# Substitutions in an antibody Fv modelled against ribosomal protein L7/L12

Target, ribosomal protein L7/L12 from an Armatimonadota bacterium: MYSRLYPLDDETKPVHVVVLLAAGDRKIQVIKNVREITGSGLKESLELVDSVPQIILRNVTKPDAIRYKERLEAEGAIVEIR

Starting Fv, heavy-chain and light-chain variable domains: VH: QVQLVQSGAEVKKPGSSVKVSCKASGGTISFGTVSWVRQAPGQGLEWMGWILPLLGTTNYAQKFQGRVIITADESSNTAYMELNSLKSEDTAVYYCAKIRMVDTGGSGYSYIRALAIWGQGTMVTVSS VL: DIVLTQTPLSLPVSLGDQASISCRSSQSALDSDGDNELHWYLQKPGQSPKLLIYKASDRASGVPDRFSGSGSGTDFTLKISRVEAEDLGVYFCSQVDDDNLYTFGAGTKLELK

Backbone model:
């Protein structure tokens, strides 16, 4: 209903981007989660977390992006879905 | 559901180079590493290195440092492995392989580090 | 550098036998999260390797439950409770460190007597 007046993002399309904006106070735990989410090694995950703002995922559906955002925010990170 | 399709067999002379392609379909190559693994006839599997296309970073097995170049082109969804200064000992089937995300339960998906998705292999023969 | 030692290198069986394959590592496969990054692959003749077991004991999708993996740290075992013809081929263990560097064992050929 509301989507017809102001189209909402198509949640089934894998077009969303997850951006890490800040690691917060539990940086080690954020690095661990980034490693698991991206499939990167420890060195690469450190690099991602140290280079915020940083795209950590592209081409994800909105429900998946929300899950990753919530997972990282549980460790105190600041995350944006685009 | 990601599939990896590699370029065709090649016959090369010693001292030349080969570049093998690995195209992904049904998913992106951008996240998680793409590894290259070779197998000489009658021999075991030998990991050569990987690329993380998101960052463009690579990591090579010590044996291949200086001879292997692994690249990726996100726009064509394709990874490449180039092996230089070929010798007869480089005769092998070359595989690309990729890690896969699994549902770990609860709130998310995580990559497992096992090589879950394999290309069909590319035979490279180096003969004089 | 990590060395994986598989035993035996050749394992002759009859169909219906139980089979057991060992993989020993020179360095613990436990990662910083306490997961065993030790994985098993089967390569059938003329085919690409296929993932069977990841993280020592988890079966990959579509792998029958007659395959089981066990072990932790440096000593790992793959068992097949009842060997079928489709199980014949070469089994490789592989270890992955925290930087995604991969090592393969030399392989164990499962073959008919």

The site on the target comprised the G39–G41 loop, the helices flanking it (K32–T38 and L42–L48), a strand (Q54–V60) and a further helical face (D64–R71). Residues were numbered sequentially along each chain, not by an antibody convention. All structures and binding effects were computed, and none was measured experimentally. Each variant was made from, and compared with, the best design so far, termed the reference.

## 1. Heavy-chain F31R

Heavy-chain F31, in CDR-H1, lay against target L57 and R58. With F31R, predicted engagement of the target was greatly enhanced, and the variant became the reference. The arginine only grazed target R58, N59 and V60. Heavy-chain L54 and M101 gained contact with target T38 and I37, respectively, while heavy-chain E74 lost its salt bridge to target R58. Removing a bulky ring from this largely polar strand may have mattered more than adding arginine.

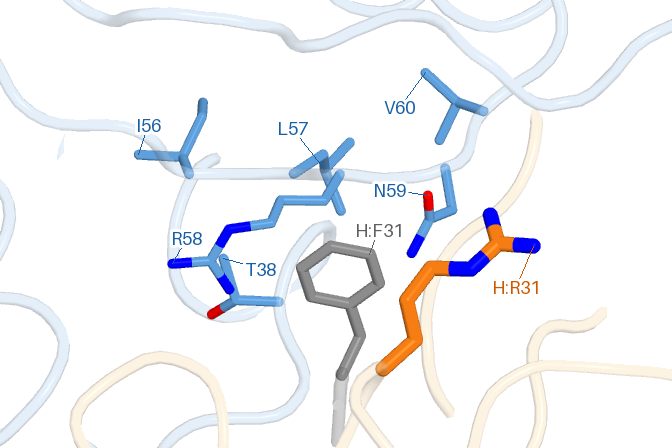
Heavy-chain F31R near target T38 and I56–V60, with the old side chain in gray, the new one in orange and target residues in blue. The close-ups each come from a single predicted structure, whose polar contacts are dashed; the text goes by what most predictions agree on, which may be fewer bonds.

## 2. Heavy-chain Y109N

Heavy-chain Y109, in CDR-H3, hydrogen-bonded through its backbone to target R71. In silico, Y109N lowered affinity sharply and was discarded. The asparagine scarcely reached R71, and heavy-chain M101 lost contact with target I37 and Y68, although some contacts formed elsewhere. A small polar residue here may have supported the loop poorly.

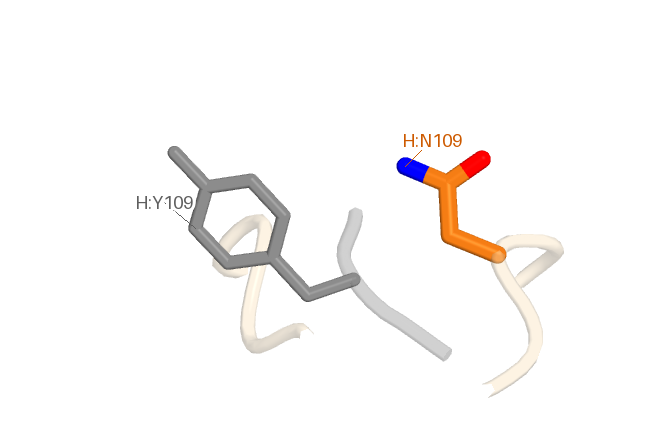
Heavy-chain Y109N, with the old binder laid onto the new pose and no target residue near enough to draw.

## 3. Heavy-chain L52F and Y109P

Heavy-chain L52, in CDR-H2, touched target S40 and E44, and heavy-chain Y109 made its backbone bond to target R71. Edited by L52F and Y109P, the Fv was predicted to bind more strongly and became the reference. The phenylalanine extended its contacts to target T38 and L48. The proline rested against target D64 and Y68, with a backbone hydrogen bond to Y68, and heavy-chain D103 gained a salt bridge with target R67. Fuller packing and a stiffer CDR-H3 were both plausible causes, but this variant could not separate them.

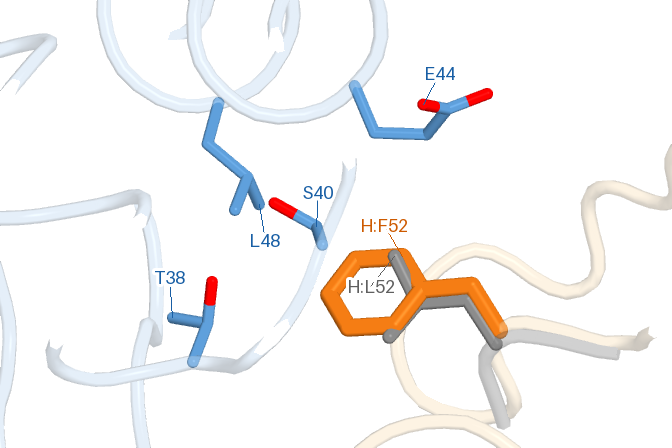
Heavy-chain L52F among target T38, S40, E44 and L48.

## 4. Heavy-chain I99K

Heavy-chain I99, at the base of CDR-H3, contacted target G39. With I99K, computed affinity increased, and the substitution was carried forward. The lysine hydrogen-bonded to the G39 backbone. Glycine leaves its backbone accessible, so a long hydrogen-bond donor probably suited this loop better than a branched hydrocarbon.

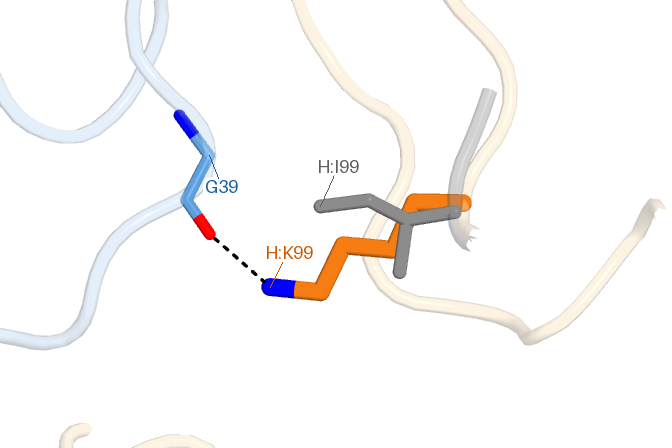
Heavy-chain I99K beside target G39.

## 5. Heavy-chain L55R and S107L

Heavy-chain L55, in CDR-H2, lay against target E44, E47 and L48, while heavy-chain S107, in CDR-H3, made a backbone hydrogen bond to target R71. Together, L55R and S107L were predicted to be roughly neutral for affinity, and neither was kept. The arginine formed a salt bridge with E44 and still touched L48, and the leucine added side-chain contact with R71. Heavy-chain T57 also engaged E44, but heavy-chain W50 and L54 lost contact with E44 and L48, respectively. Gains and losses may have cancelled.

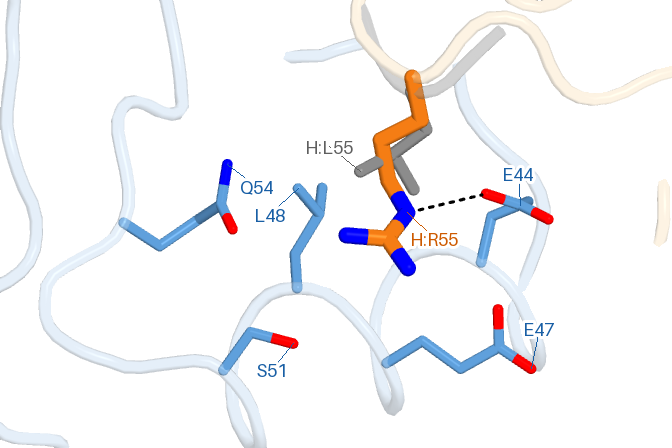
Heavy-chain L55R near target E44, E47, L48, S51 and Q54.

## 6. Light-chain N100Y

Light-chain N100, in CDR-L3, hydrogen-bonded to the backbone of target G39 and S40. Checked in silico, N100Y looked like a downgrade and was not retained. The tyrosine lay against both residues without making those bonds. The compact amide probably matched the loop's exposed backbone better than an aromatic ring did.

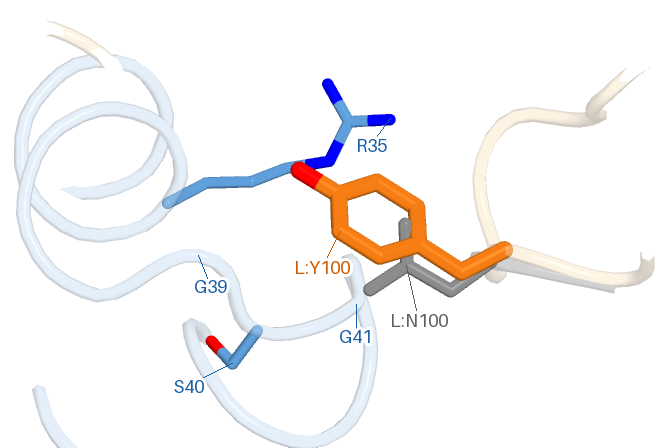
Light-chain N100Y near target R35, G39, S40 and G41.

## 7. Heavy-chain S107L

Heavy-chain S107 engaged target R71 through its backbone. With S107L alone, predicted engagement was preserved, and the reference stood. The leucine kept the hydrogen bond and also leaned against R71. A bond made by the backbone can survive a side-chain change, and the extra contact apparently added little.

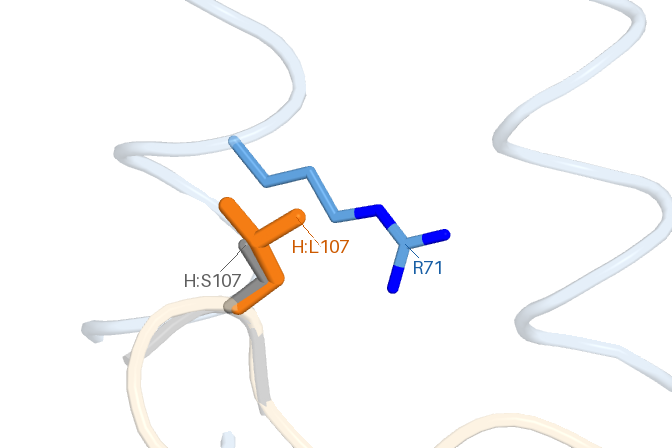
Heavy-chain S107L beside target R71.

## 8. Heavy-chain Y111F

Heavy-chain Y111, in CDR-H3, made a backbone-to-backbone hydrogen bond with target E36 and covered target I37, T38 and G39. In silico, Y111F did not appreciably alter affinity and was not adopted. The phenylalanine reproduced all of these contacts, suggesting that the hydroxyl was dispensable.

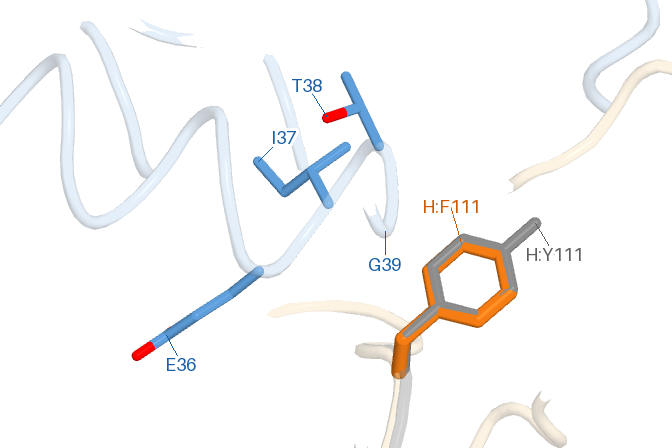
Heavy-chain Y111F against target E36, I37, T38 and G39.

## 9. Heavy-chain S107L and light-chain N100Y

Heavy-chain S107 bonded to target R71, and light-chain N100 to the backbone of target G39 and S40. Carrying both S107L and N100Y, the Fv was predicted to bind far less strongly and was rejected. The leucine kept its backbone bond, whereas the tyrosine again replaced hydrogen bonds with simple packing. The single variants pointed to N100Y as the main liability, although the contacts did not explain the larger drop.

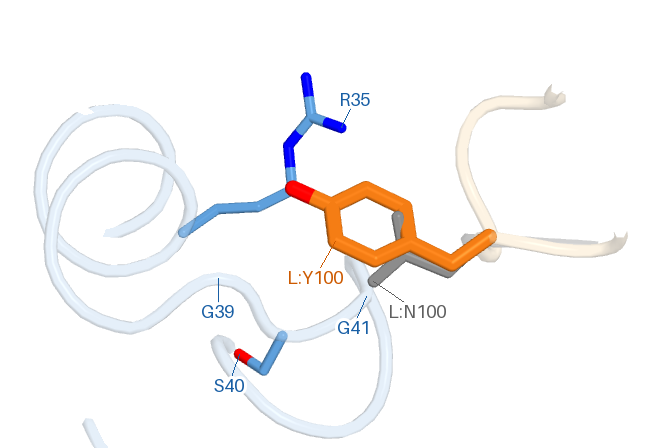
Light-chain N100Y near target R35 and the G39–G41 loop.

## 10. Light-chain D33N

Light-chain D33, in CDR-L1, formed a salt bridge with target K32 but sat near the like-charged target E36. With D33N, computed affinity about matched that of the reference, which was retained. The asparagine touched K32 and hydrogen-bonded to E36. Relief of the repulsion plausibly offset the lost salt bridge.

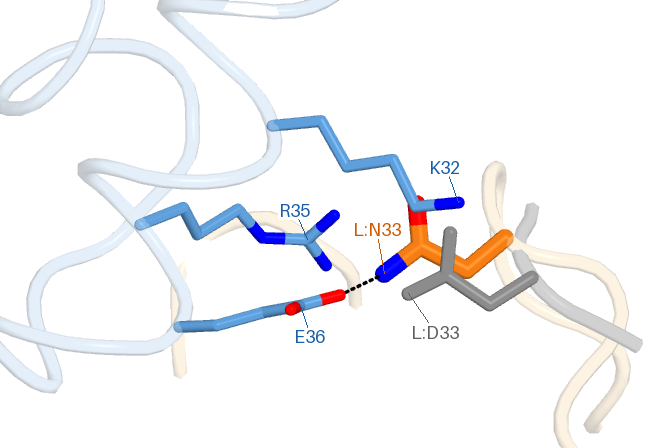
Light-chain D33N near target K32, R35 and E36.

## 11. Light-chain D97T and N100Y

In CDR-L3, light-chain D97 had no persistent target contact, while light-chain N100 bonded to the backbone of target G39 and S40. The D97T and N100Y substitutions greatly reduced predicted affinity and were dropped. The threonine also stayed clear of the target, and the tyrosine lay along G39–G41 without the hydrogen bonds. Heavy-chain P109 lost its contact with target D64 and its bond to target Y68, suggesting a wider shift. The share due to D97T was not isolated.

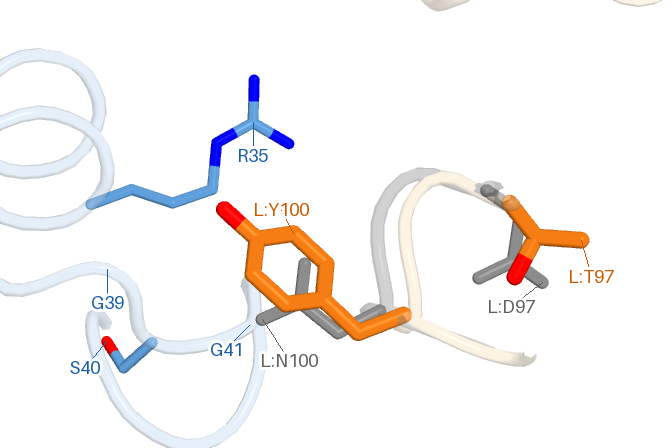
Light-chain N100Y and D97T, shown with target R35, G39, S40 and G41.

## 12. Heavy-chain F52L and S107L

Heavy-chain F52 spanned target T38, S40, E44 and L48, and heavy-chain S107 bonded to target R71. In silico, the reversion F52L combined with S107L looked like a major downgrade and was discarded. The leucine at 52 reached only S40 and E44, while that at 107 behaved as it had alone. Because S107L by itself had been neutral, the likely cause was loss of the ring's reach to T38 and L48.

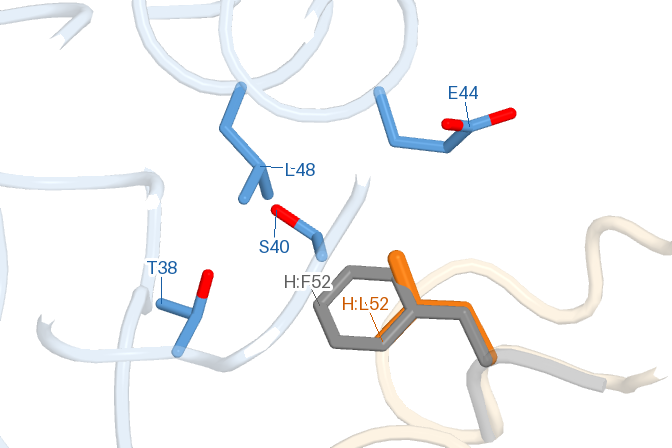
Heavy-chain F52L among target T38, S40, E44 and L48.

## 13. Heavy-chain T28S

Heavy-chain T28, in CDR-H1, only brushed target N59. With T28S, predicted engagement was essentially preserved, and the reference did not change. The serine drew closer and hydrogen-bonded to N59. At the edge of the interface, such a bond may be worth little more than the bonds to water it replaces.

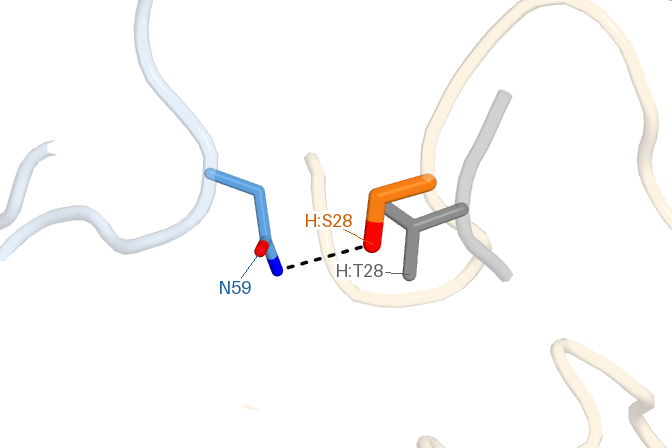
Heavy-chain T28S beside target N59.

## 14. Light-chain L30V and N100Y

Light-chain L30, in CDR-L1, made no lasting target contact, while light-chain N100 bonded to the backbone of target G39 and S40. In silico, L30V with N100Y lowered affinity, and the pair was not kept. The valine remained away from the target. The tyrosine touched both loop residues and this time bonded to the S40 backbone, but the G39 bond was absent, as was the backbone bond from light-chain D98 to target R35. The outcome resembled that of N100Y alone, again implicating the lost asparagine.

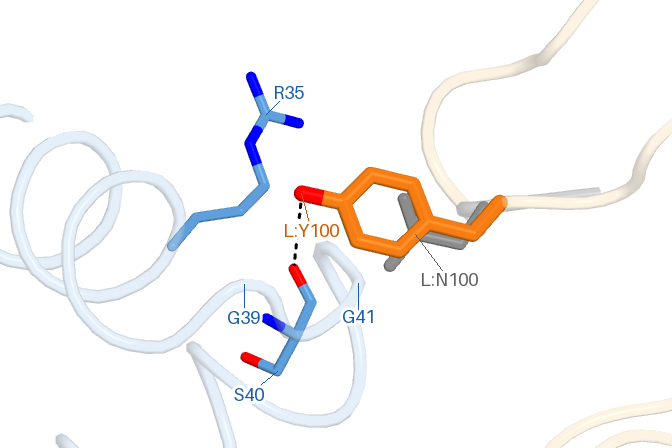
Light-chain N100Y beside target R35, G39, S40 and G41.

## 15. Heavy-chain T33L

Heavy-chain T33, in CDR-H1, made glancing contact with target G39 and S40. Edited by T33L, the Fv was predicted to bind about as strongly, and the reference stood. The leucine merely skimmed G39, so its added bulk apparently found little surface to cover. Light-chain D98 gained contact with target L42 but lost its backbone bond to target R35.

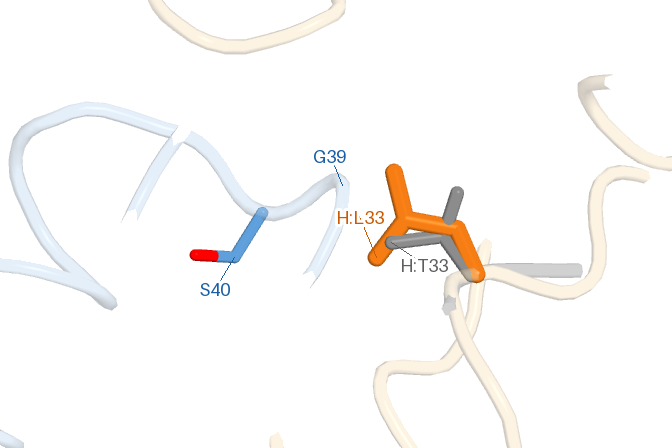
Heavy-chain T33L near target G39 and S40.

## 16. Heavy-chain S107M and light-chain D99N

Heavy-chain S107 made its backbone bond to target R71, and light-chain D99, in CDR-L3, lightly touched target G41, L42 and K43. With S107M and D99N, computed affinity was level with the reference, and neither was adopted. The methionine kept the bond and rested against R71, much as leucine had, while the asparagine remained marginal. Neither side chain appeared to contribute much.

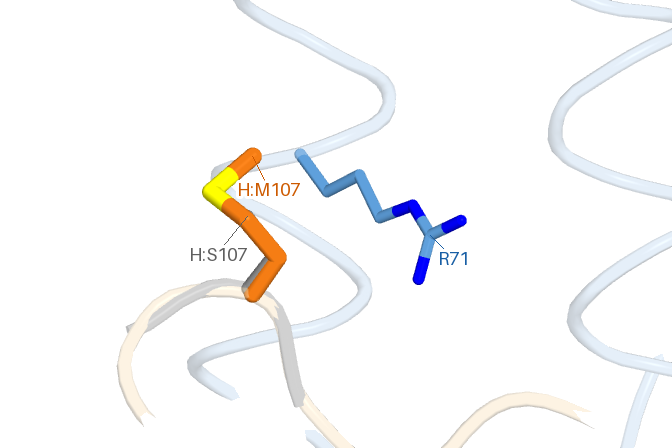
Heavy-chain S107M beside target R71.

## 17. Heavy-chain P109H

Heavy-chain P109 lay against target D64 and Y68, with a backbone bond to Y68. The P109H substitution greatly reduced predicted affinity and was rejected. The histidine hydrogen-bonded to D64 and touched Y68, but the backbone bond moved to target R71, and heavy-chain D103 lost its salt bridge with target R67. Proline probably held CDR-H3 in a shape that the new polar contact could not make up for.

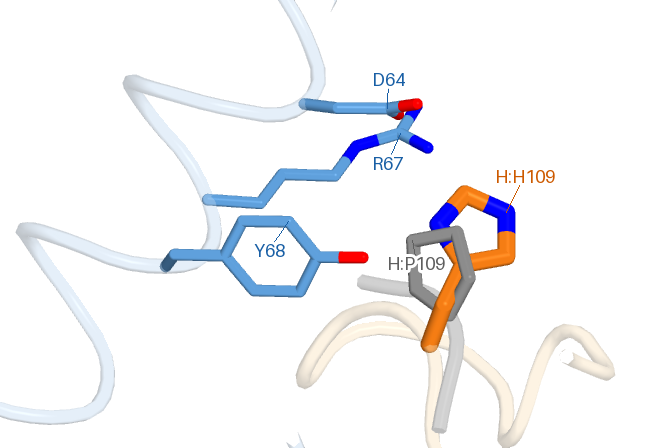
Heavy-chain P109H near target D64, R67 and Y68.

## 18. Heavy-chain R31G

In the reference, heavy-chain R31 hydrogen-bonded to the backbone of target N59. Checked in silico, R31G made no appreciable difference and was not kept. The glycine had no stable target contact. This suggested that F31R had helped chiefly by removing phenylalanine, although the two comparisons were made in different backgrounds.

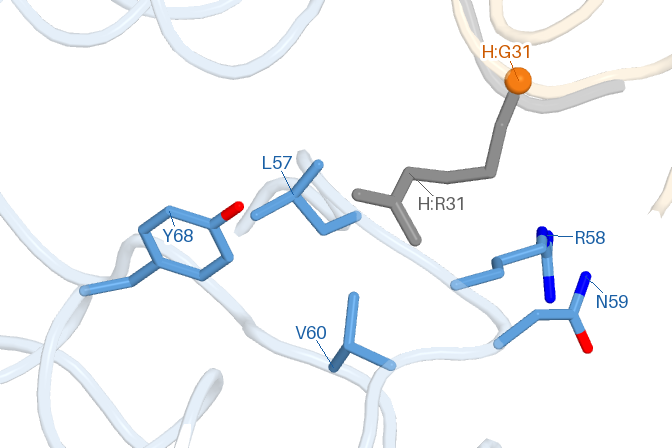
Heavy-chain R31G near target L57–V60 and Y68.

## Final design and what the predictions favored

The best design was variant 4, carrying heavy-chain F31R, L52F, I99K and Y109P with an unchanged light chain. It was predicted to bind far better than the starting Fv, and its interface was modelled with confidence.

Final sequence: VH: QVQLVQSGAEVKKPGSSVKVSCKASGGTISRGTVSWVRQAPGQGLEWMGWIFPLLGTTNYAQKFQGRVIITADESSNTAYMELNSLKSEDTAVYYCAKKRMVDTGGSGPSYIRALAIWGQGTMVTVSS VL: DIVLTQTPLSLPVSLGDQASISCRSSQSALDSDGDNELHWYLQKPGQSPKLLIYKASDRASGVPDRFSGSGSGTDFTLKISRVEAEDLGVYFCSQVDDDNLYTFGAGTKLELK

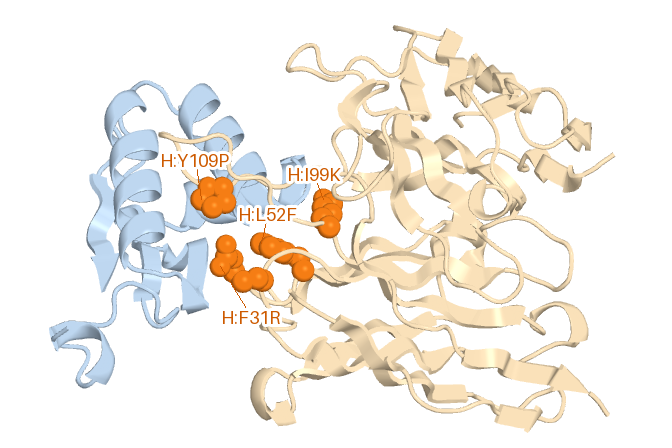
The final complex, with the target in pale blue, the Fv in pale orange and side chains that differ from the start as orange spheres.

The predictions favored hydrogen-bond donors facing the backbone of target G39 and S40, namely lysine at heavy-chain 99 and asparagine at light-chain 100. They also favored an aromatic ring at heavy-chain 52, bridging target T38 and L48, and proline at heavy-chain 109, against target D64 and Y68. Around these, heavy-chain 111 covered target I37–G39 equally well as tyrosine or phenylalanine. Salt bridges from heavy-chain D103 to target R67 and from light-chain D98 to target R35 were also present, although neither aspartate was varied.

Heavy-chain 28, 33 and 107 and light-chain 33 tolerated the substitutions tried, and added contacts at these positions brought no predicted gain. Heavy-chain 31 accepted arginine or glycine. The models argued against phenylalanine at that position, leucine at heavy-chain 52, asparagine or histidine at heavy-chain 109, and tyrosine at light-chain 100, which lowered predicted affinity in every variant that carried it.